Changing a minibinder against an archaeal YgjP-like metallopeptidase domain

The binder covers a patch on an archaeal YgjP-like metallopeptidase domain-containing protein, where an exposed helix and the loop leading into it present nonpolar and aromatic side chains bordered by positive charges.

Target sequence: MISKQRLKREVWYWAKQVGVKPKEVHMRKMPRKWGSCSSKGRLTFSYALLYKPYPFRARAIVHELLHLRYPTHTKMFKSLLSAHLNKKGIKSNNIKL

Starting binder, 63 residues: DNNERFTSEDAKAWLEDFAFLAEKRPISPESRRRLAELAARMRSTTSIREAIAIFDEMLDVIQ

Backbone model:
Amino acid sequence: MISKQRLKREVWYWAKQVGVKPKEVHMRKMPRKWGSCSSKGRLTFSYALLYKPYPFRARAIVHELLHLRYPTHTKMFKSLLSAHLNKKGIKSNNIKL
Amino acid sequence: DNNERFTSEDAKAWLEDFAFLAEKRPISPESRRRLAELAARMRSTTSIREAIAIFDEMLDVIQ
């Protein structure tokens, strides 16, 4: 388990890598999702994410960051998600849970 | 933000993202000309749906 502060530092690290700027970053109890992105640039992440290993957290973070620019899960969205993770040595085509 | 509208700022950001995906890819002169045409279309469209289709076509060019 990691701290909320560490998760928020990971979010800002990846925001710089992806080239986006969230307006706000929050955490909530979210039983059905790992995160969300509002149309106003507010990112919200599940507290459950604090208990996941780094590759899982990074994927969830980049996924929500890309929604700041790309609203749907197109081929380009998936390609960008994969490419950002792979550049940092994180397997992007790994586990479907 | 961009609820079904696509701006020149969006086009710039998307084309920079494409350049990231195309980095280190060998690109023929013919493909380079096609990519330039597609990029010009992306800069001129106001439709996010059309921009998605253009980006997907650009990805196919560098496959």

The binder meets this surface with its first and third helices. On helix 1, Ala13, Trp14 and Asp17 gather around the target's Arg69 and Tyr70, while Phe20 and Leu21 lie farther along, between target residues Ser79 and Lys87. On helix 3, Ile48 and Ile52 touch the target's loop at Pro71 and Thr74, and Phe55, Leu59 and Asp60 face its Lys75 and Met76.

All structures and outcomes here come from computation, and none has been checked in the laboratory. Each candidate is built from, and compared with, the baseline, meaning the best design so far.

1. With K12E and D56N, computed binding goes down sharply. Binder Lys12 has no lasting contact with the target, and Asp56 only grazes target Lys75 and Met76. The model cannot place the candidate reliably, and such sparse contacts do not explain why. The starting design remains the baseline.

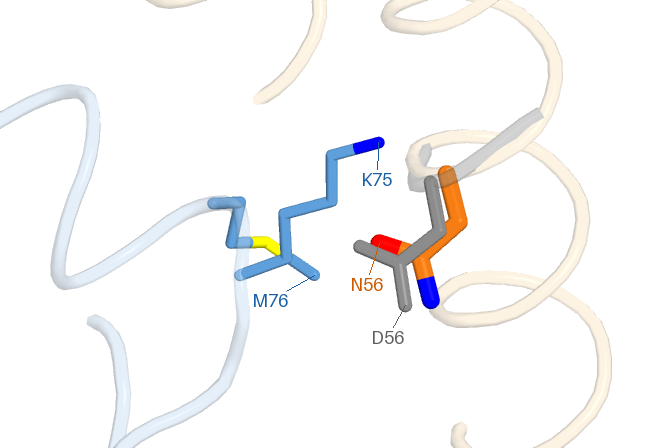
D56N beside target Lys75 and Met76, with the old side chain gray, the new one orange and target residues blue. Each close-up shows one of several predicted models, with close polar atoms joined by dashes; the text follows the consensus of the predictions, so the two can differ.

2. The candidate carrying L21Q and D56L underperforms badly in silico and is dropped. Binder Leu21 rests against target Ser79 and Leu80, so glutamine brings a polar amide into a largely nonpolar contact. That may be costly, but position 56 loses its charge at the same time, and no dependable bound arrangement emerges.

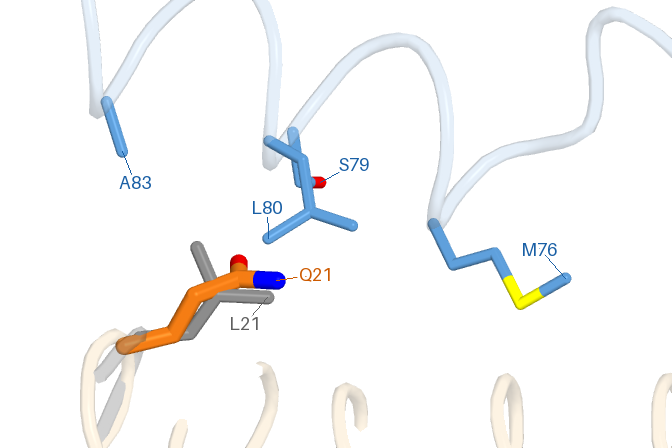
L21Q overlaid on the baseline complex, near target Met76, Ser79, Leu80 and Ala83.

3. I48F with D60S is far less likely to bind, by the model. In the baseline, which stays, binder Ile48 leans on target Pro71 and Asp60 forms a salt bridge with target Lys75. Serine cannot supply that charge pairing, and phenylalanine may fit poorly against the loop. The candidate's position on the target is uncertain.

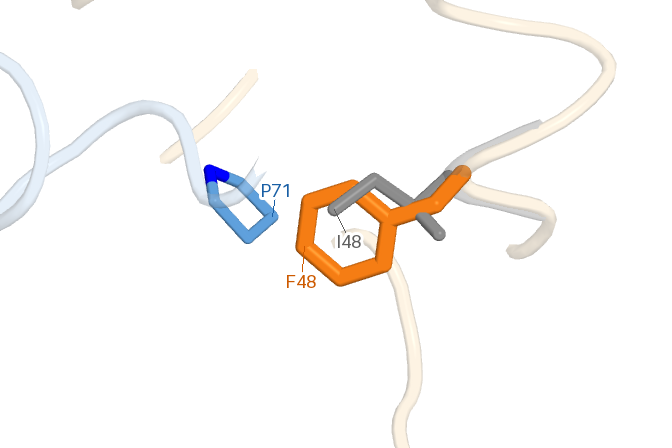
I48F overlaid on the baseline complex, next to target Pro71.

4. L21A and L59P give a design predicted to bind much more weakly, so neither is kept. Alanine removes most of the side chain that meets target Ser79 and Leu80. Proline replaces a leucine lying against target Lys75 and Met76 and, lacking a backbone NH, may distort helix 3. The model finds no convincing complex.

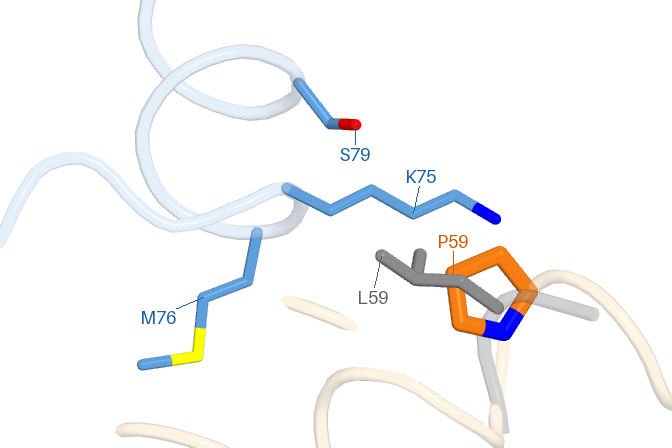
L59P overlaid on the baseline complex, facing target Lys75, Met76 and Ser79.

5. Combining W14I and D17L lowers computed binding steeply. Binder Trp14 covers target Arg69, Tyr70 and Met76, while Asp17 pairs with Arg69 and hydrogen-bonds to Tyr70. Isoleucine offers less surface than tryptophan, and leucine can make neither polar interaction, which may be why the docking becomes unreliable. The baseline is unchanged.

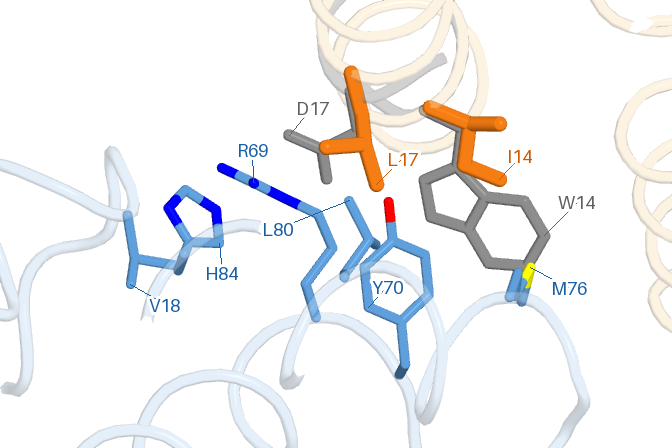
W14I and D17L overlaid on the baseline complex, with target residues including Arg69, Tyr70, Met76 and Leu80.

6. D56T plus L59F underperforms the baseline by a wide margin in silico and is set aside. Both binder positions face target Lys75 and Met76, with Leu59 making the firmer contact. A rigid ring may not fit where leucine does, and beta-branched threonine is a modest helix former, but no trustworthy structure is available to test either idea.

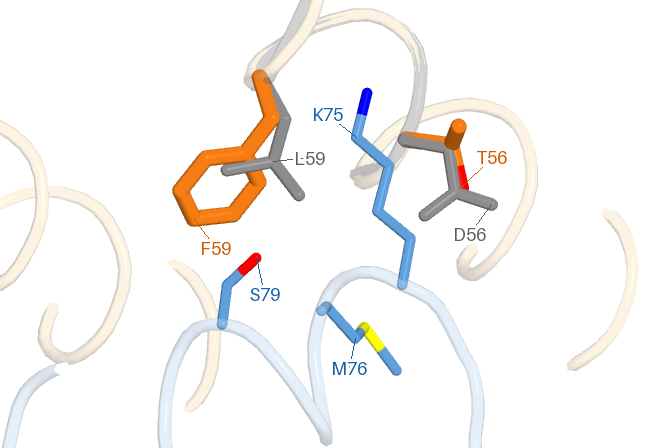
D56T and L59F overlaid on the baseline complex, near target Lys75, Met76 and Ser79.

7. After F20Q and L59Q, the design is much less likely to bind, by the model, and the baseline stands. Binder Phe20 lies across target Ala83, His84 and Lys87, and Leu59 meets target Lys75 and Met76. Two glutamines make the binding face more polar on both helices, plausibly reducing the benefit of burying it. No clear placement results.

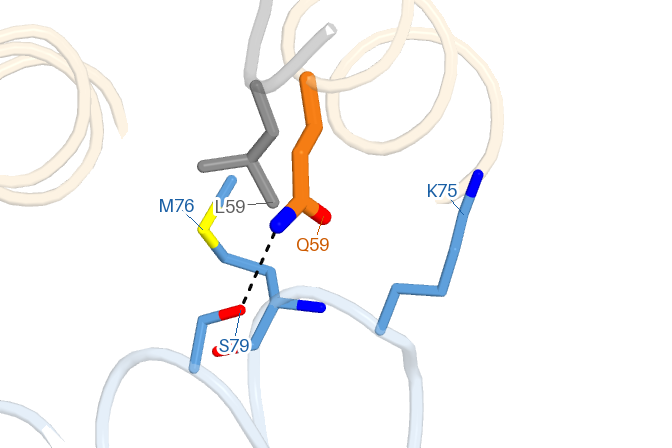
L59Q with target Lys75, Met76 and Ser79.

8. F20Y and L21T are rejected, with binding predicted to be far weaker. Tyrosine keeps the ring that lies by target Ala83 and His84 but adds a hydroxyl, while threonine is shorter and more polar than the leucine touching target Leu80. The model cannot settle on a complex, though this does not show that tyrosine alone would be harmful.

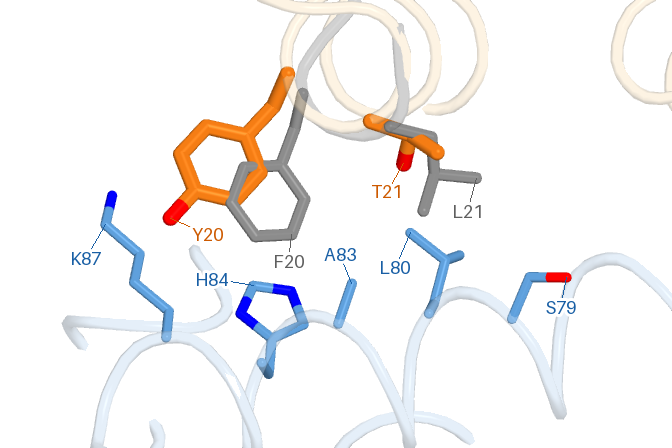
F20Y and L21T overlaid on the baseline complex, along target Ser79, Leu80, Ala83, His84 and Lys87.

9. Computed binding falls a long way with L59K and D60F, and both are discarded. The baseline meets target Lys75 with a leucine against its side chain and an aspartate paired with its charge. This candidate removes the aspartate and adds a positive charge nearby, so repulsion is a reasonable guess for why it has no well-defined bound position.

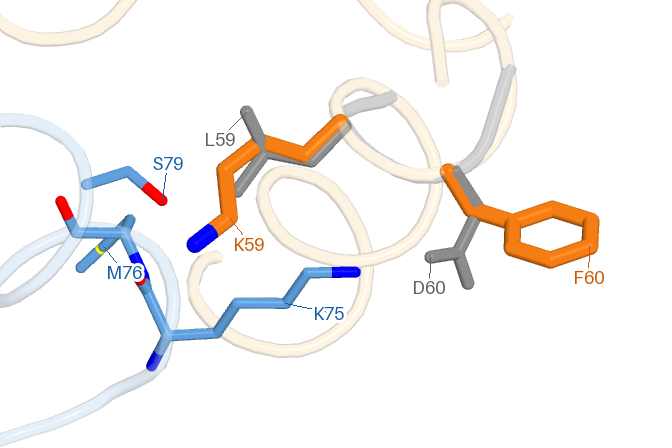
L59K and D60F overlaid on the baseline complex, opposite target Lys75, Met76 and Ser79.

10. D1N with F55V strongly underperforms in silico, leaving the baseline in place. Binder Asp1 sits at the chain's tip without a persistent target contact, whereas Phe55 presses on target Met76. The much smaller valine is the likelier reason the complex becomes doubtful, although the changes are not tried separately.

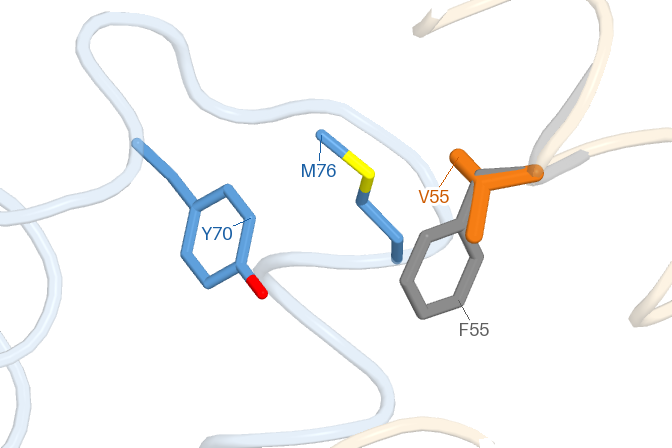
F55V overlaid on the baseline complex, near target Tyr70 and Met76.

11. The pairing of R41E and D56N is predicted to bind much more weakly and goes no further. Binder Arg41, on helix 2, makes no regular target contact, and Asp56 just brushes target Lys75 and Met76. As in candidate 1, a charge reversal accompanies D56N, and the contacts do not explain the unreliable docking.

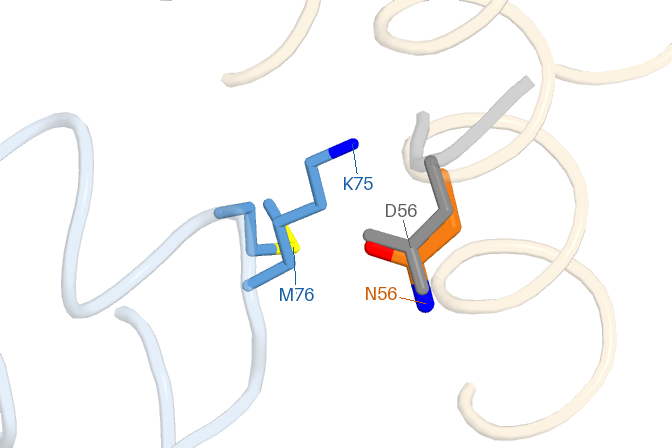
D56N next to target Lys75 and Met76.

12. By the model, D56L and L59Y make binding far less likely, so the baseline holds. Near target Lys75 and Met76, the binder loses a negative charge and trades leucine for a bulky ring. No credible complex forms. Together with candidate 6, this suggests that extra bulk here is no easy gain, though both also alter position 56.

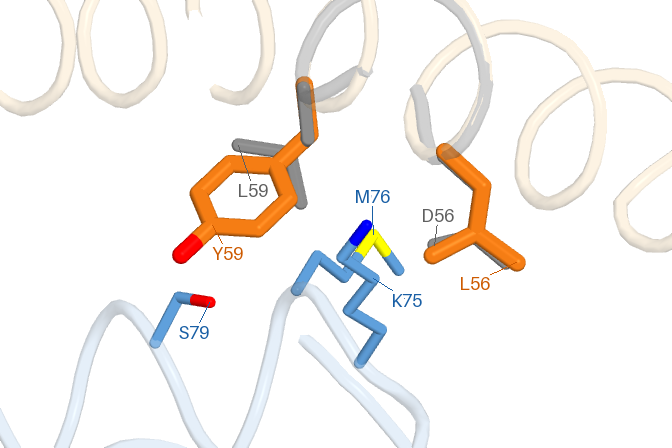
D56L and L59Y overlaid on the baseline complex, beside target Lys75, Met76 and Ser79.

13. Exchanging neighbors through F20L and L21F sends computed binding down heavily, and the swap is not kept. The binder's composition is identical, but the ring leaves target Ala83, His84 and Lys87 for the position facing Ser79 and Leu80. The model loses track of where the binder sits, which suggests that shape matters as well as hydrophobicity.

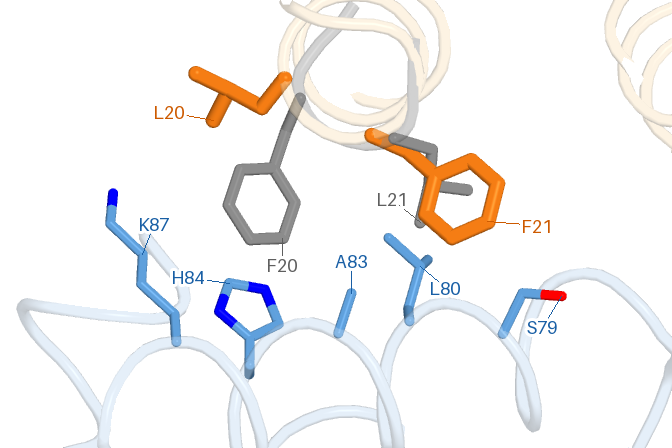
F20L and L21F overlaid on the baseline complex, against target Ser79, Leu80, Ala83, His84 and Lys87.

14. F20I with L21V falls far short of the baseline in silico and is also dropped. Both replacements are nonpolar, but they are smaller and beta-branched. They may cover the target's Ser79-to-Lys87 stretch less fully or weaken helix 1, and the modelled placement is too uncertain to say which.

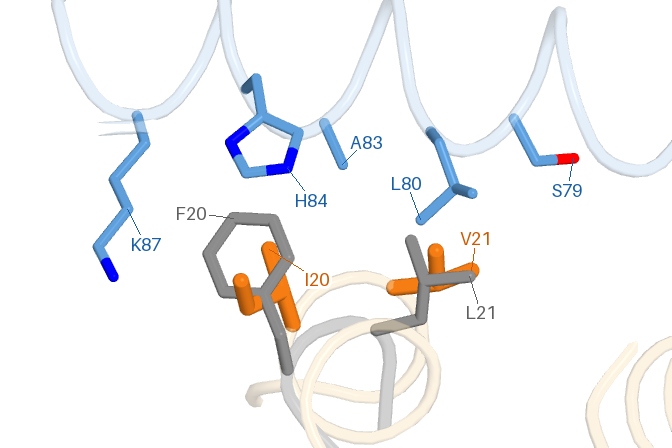
F20I and L21V with target Ser79, Leu80, Ala83, His84 and Lys87.

15. With W14R and A53S, the design is predicted to bind much more tightly and becomes the baseline. Binder Trp14 only packed against the target, whereas Arg14 hydrogen-bonds to target Tyr70 and the backbone of Val18 while lying against Tyr70, Met76 and Leu80. The binder also shifts. Its Asp10 takes over the salt bridge to target Arg69, its Arg5 gains a backbone hydrogen bond with that residue, and Ala13 loses contact there. Asp17 gives up its bonds to Arg69 and Tyr70 for one to target His84. Position 53 has no consistent contact before or after, so arginine's long stem and hydrogen-bonding tip look like the cause, though W14R is not isolated.

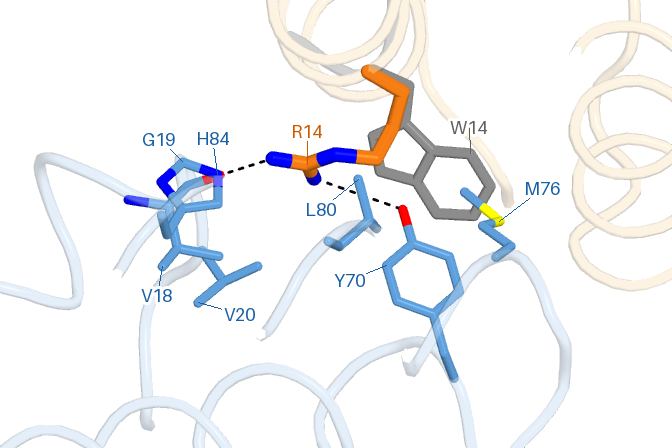
W14R with the old binder overlaid on the new complex, among target residues including Val18, Tyr70, Met76 and Leu80.

16. T45A and E57Q bring computed binding down markedly from this new baseline and are not adopted. Neither binder position holds a target contact before or after, yet the binder moves. Its Arg5 and Asp10 lose their bonds to target Arg69, while Ala13 regains contact. Arg14 leaves target Val18 for the backbone of Arg69, bringing the two positive side chains close. That repulsion may contribute, but the contacts do not reveal what drives the move.

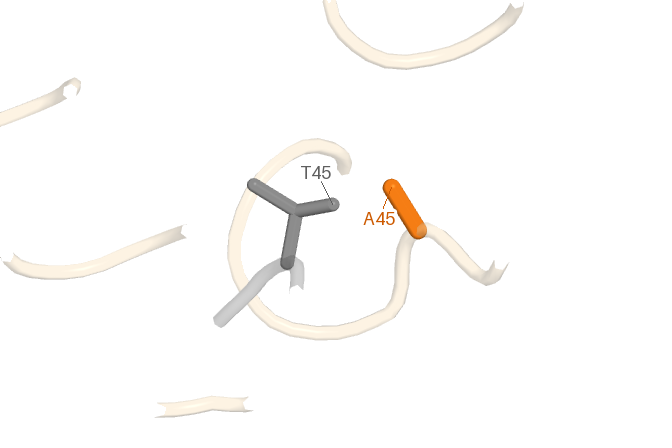
T45A, with no target residue close enough to be drawn.

17. D10S and R14W yield a candidate that is much less likely to bind, by the model, so the baseline keeps Asp10 and Arg14. Serine loses the salt bridge to target Arg69, and tryptophan returns to packing on target Arg69, Tyr70 and Met76 without arginine's hydrogen bonds. The binder shifts, restoring Asp17's original partners and losing the Arg5 bond. Ser53 is still present, which supports a role for Arg14 in the earlier gain, although D10S clouds the comparison.

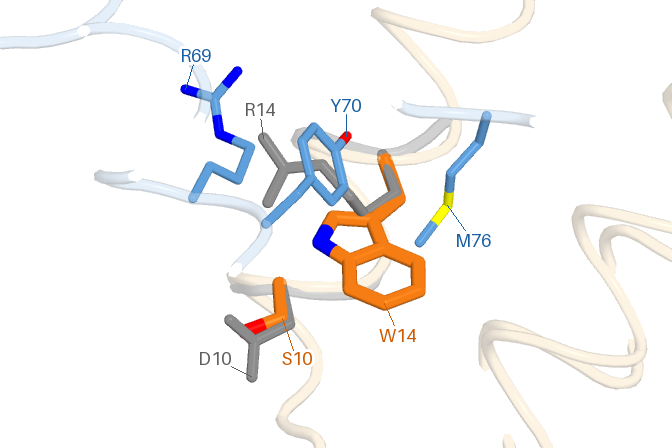
D10S and R14W with the old binder overlaid on the new complex, near target Arg69, Tyr70 and Met76.

18. M42A with D56N outperforms the baseline in silico and replaces it. Binder position 42 stays off the interface. Asp56, which in the baseline hydrogen-bonds to the backbone of target Met76, becomes an asparagine that only skims target Lys75. As the binder shifts, Arg14 trades target Val18 for the backbone of Arg69, Ala13 and Asp17 return to Arg69, and Arg5 and Asp10 let go of it. Candidate 16 moves similarly with the opposite outcome, so the contacts alone do not explain the gain. D56N also appears in candidates 1 and 11, so its effect may depend on context, or M42A may be responsible.

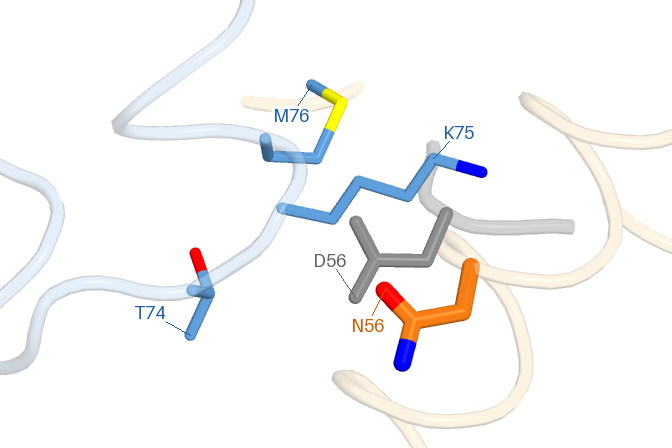
D56N beside target Thr74, Lys75 and Met76.

Candidate 18 is the best design overall. It carries W14R, M42A, A53S and D56N, has a confidently modelled interface, and is predicted to bind much more tightly than the starting design.

Final binder: DNNERFTSEDAKARLEDFAFLAEKRPISPESRRRLAELAARARSTTSIREAISIFNEMLDVIQ

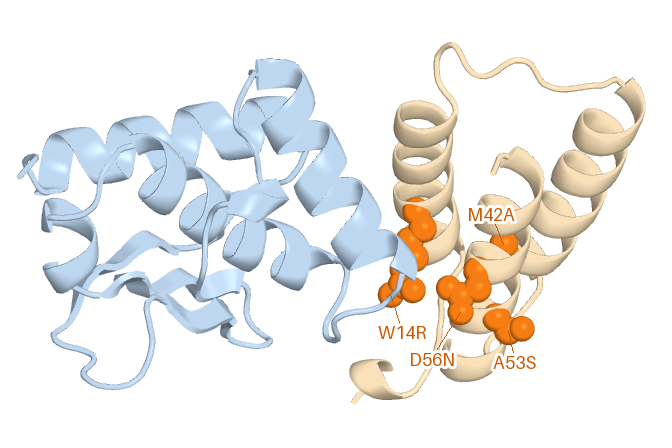
The whole final complex, with the target pale blue, the binder pale orange and side chains that differ from the start as orange spheres.

For this target, the predictions favor a nonpolar center with polar partners at its edges. The binder's Phe20 supplies a ring against target Ala83, His84 and Lys87, and Leu21 fits against Met76, Ser79 and Leu80. On helix 3, Phe55 and Leu59 cover target Met76, with Ile52 against Thr74. Around them, the model favors arginine at binder position 14, packing on target Tyr70 and hydrogen-bonding to the target's backbone, together with Asp17 for target Arg69 and Tyr70, and Asp60 for target Lys75.

The predictions argue against shrinking, enlarging or adding polarity to the nonpolar anchors, putting proline in helix 3, or removing the acids that pair with target Arg69 and Lys75. Because every candidate combines two changes, these preferences remain inferences, and even positions away from the interface should not be assumed free to vary.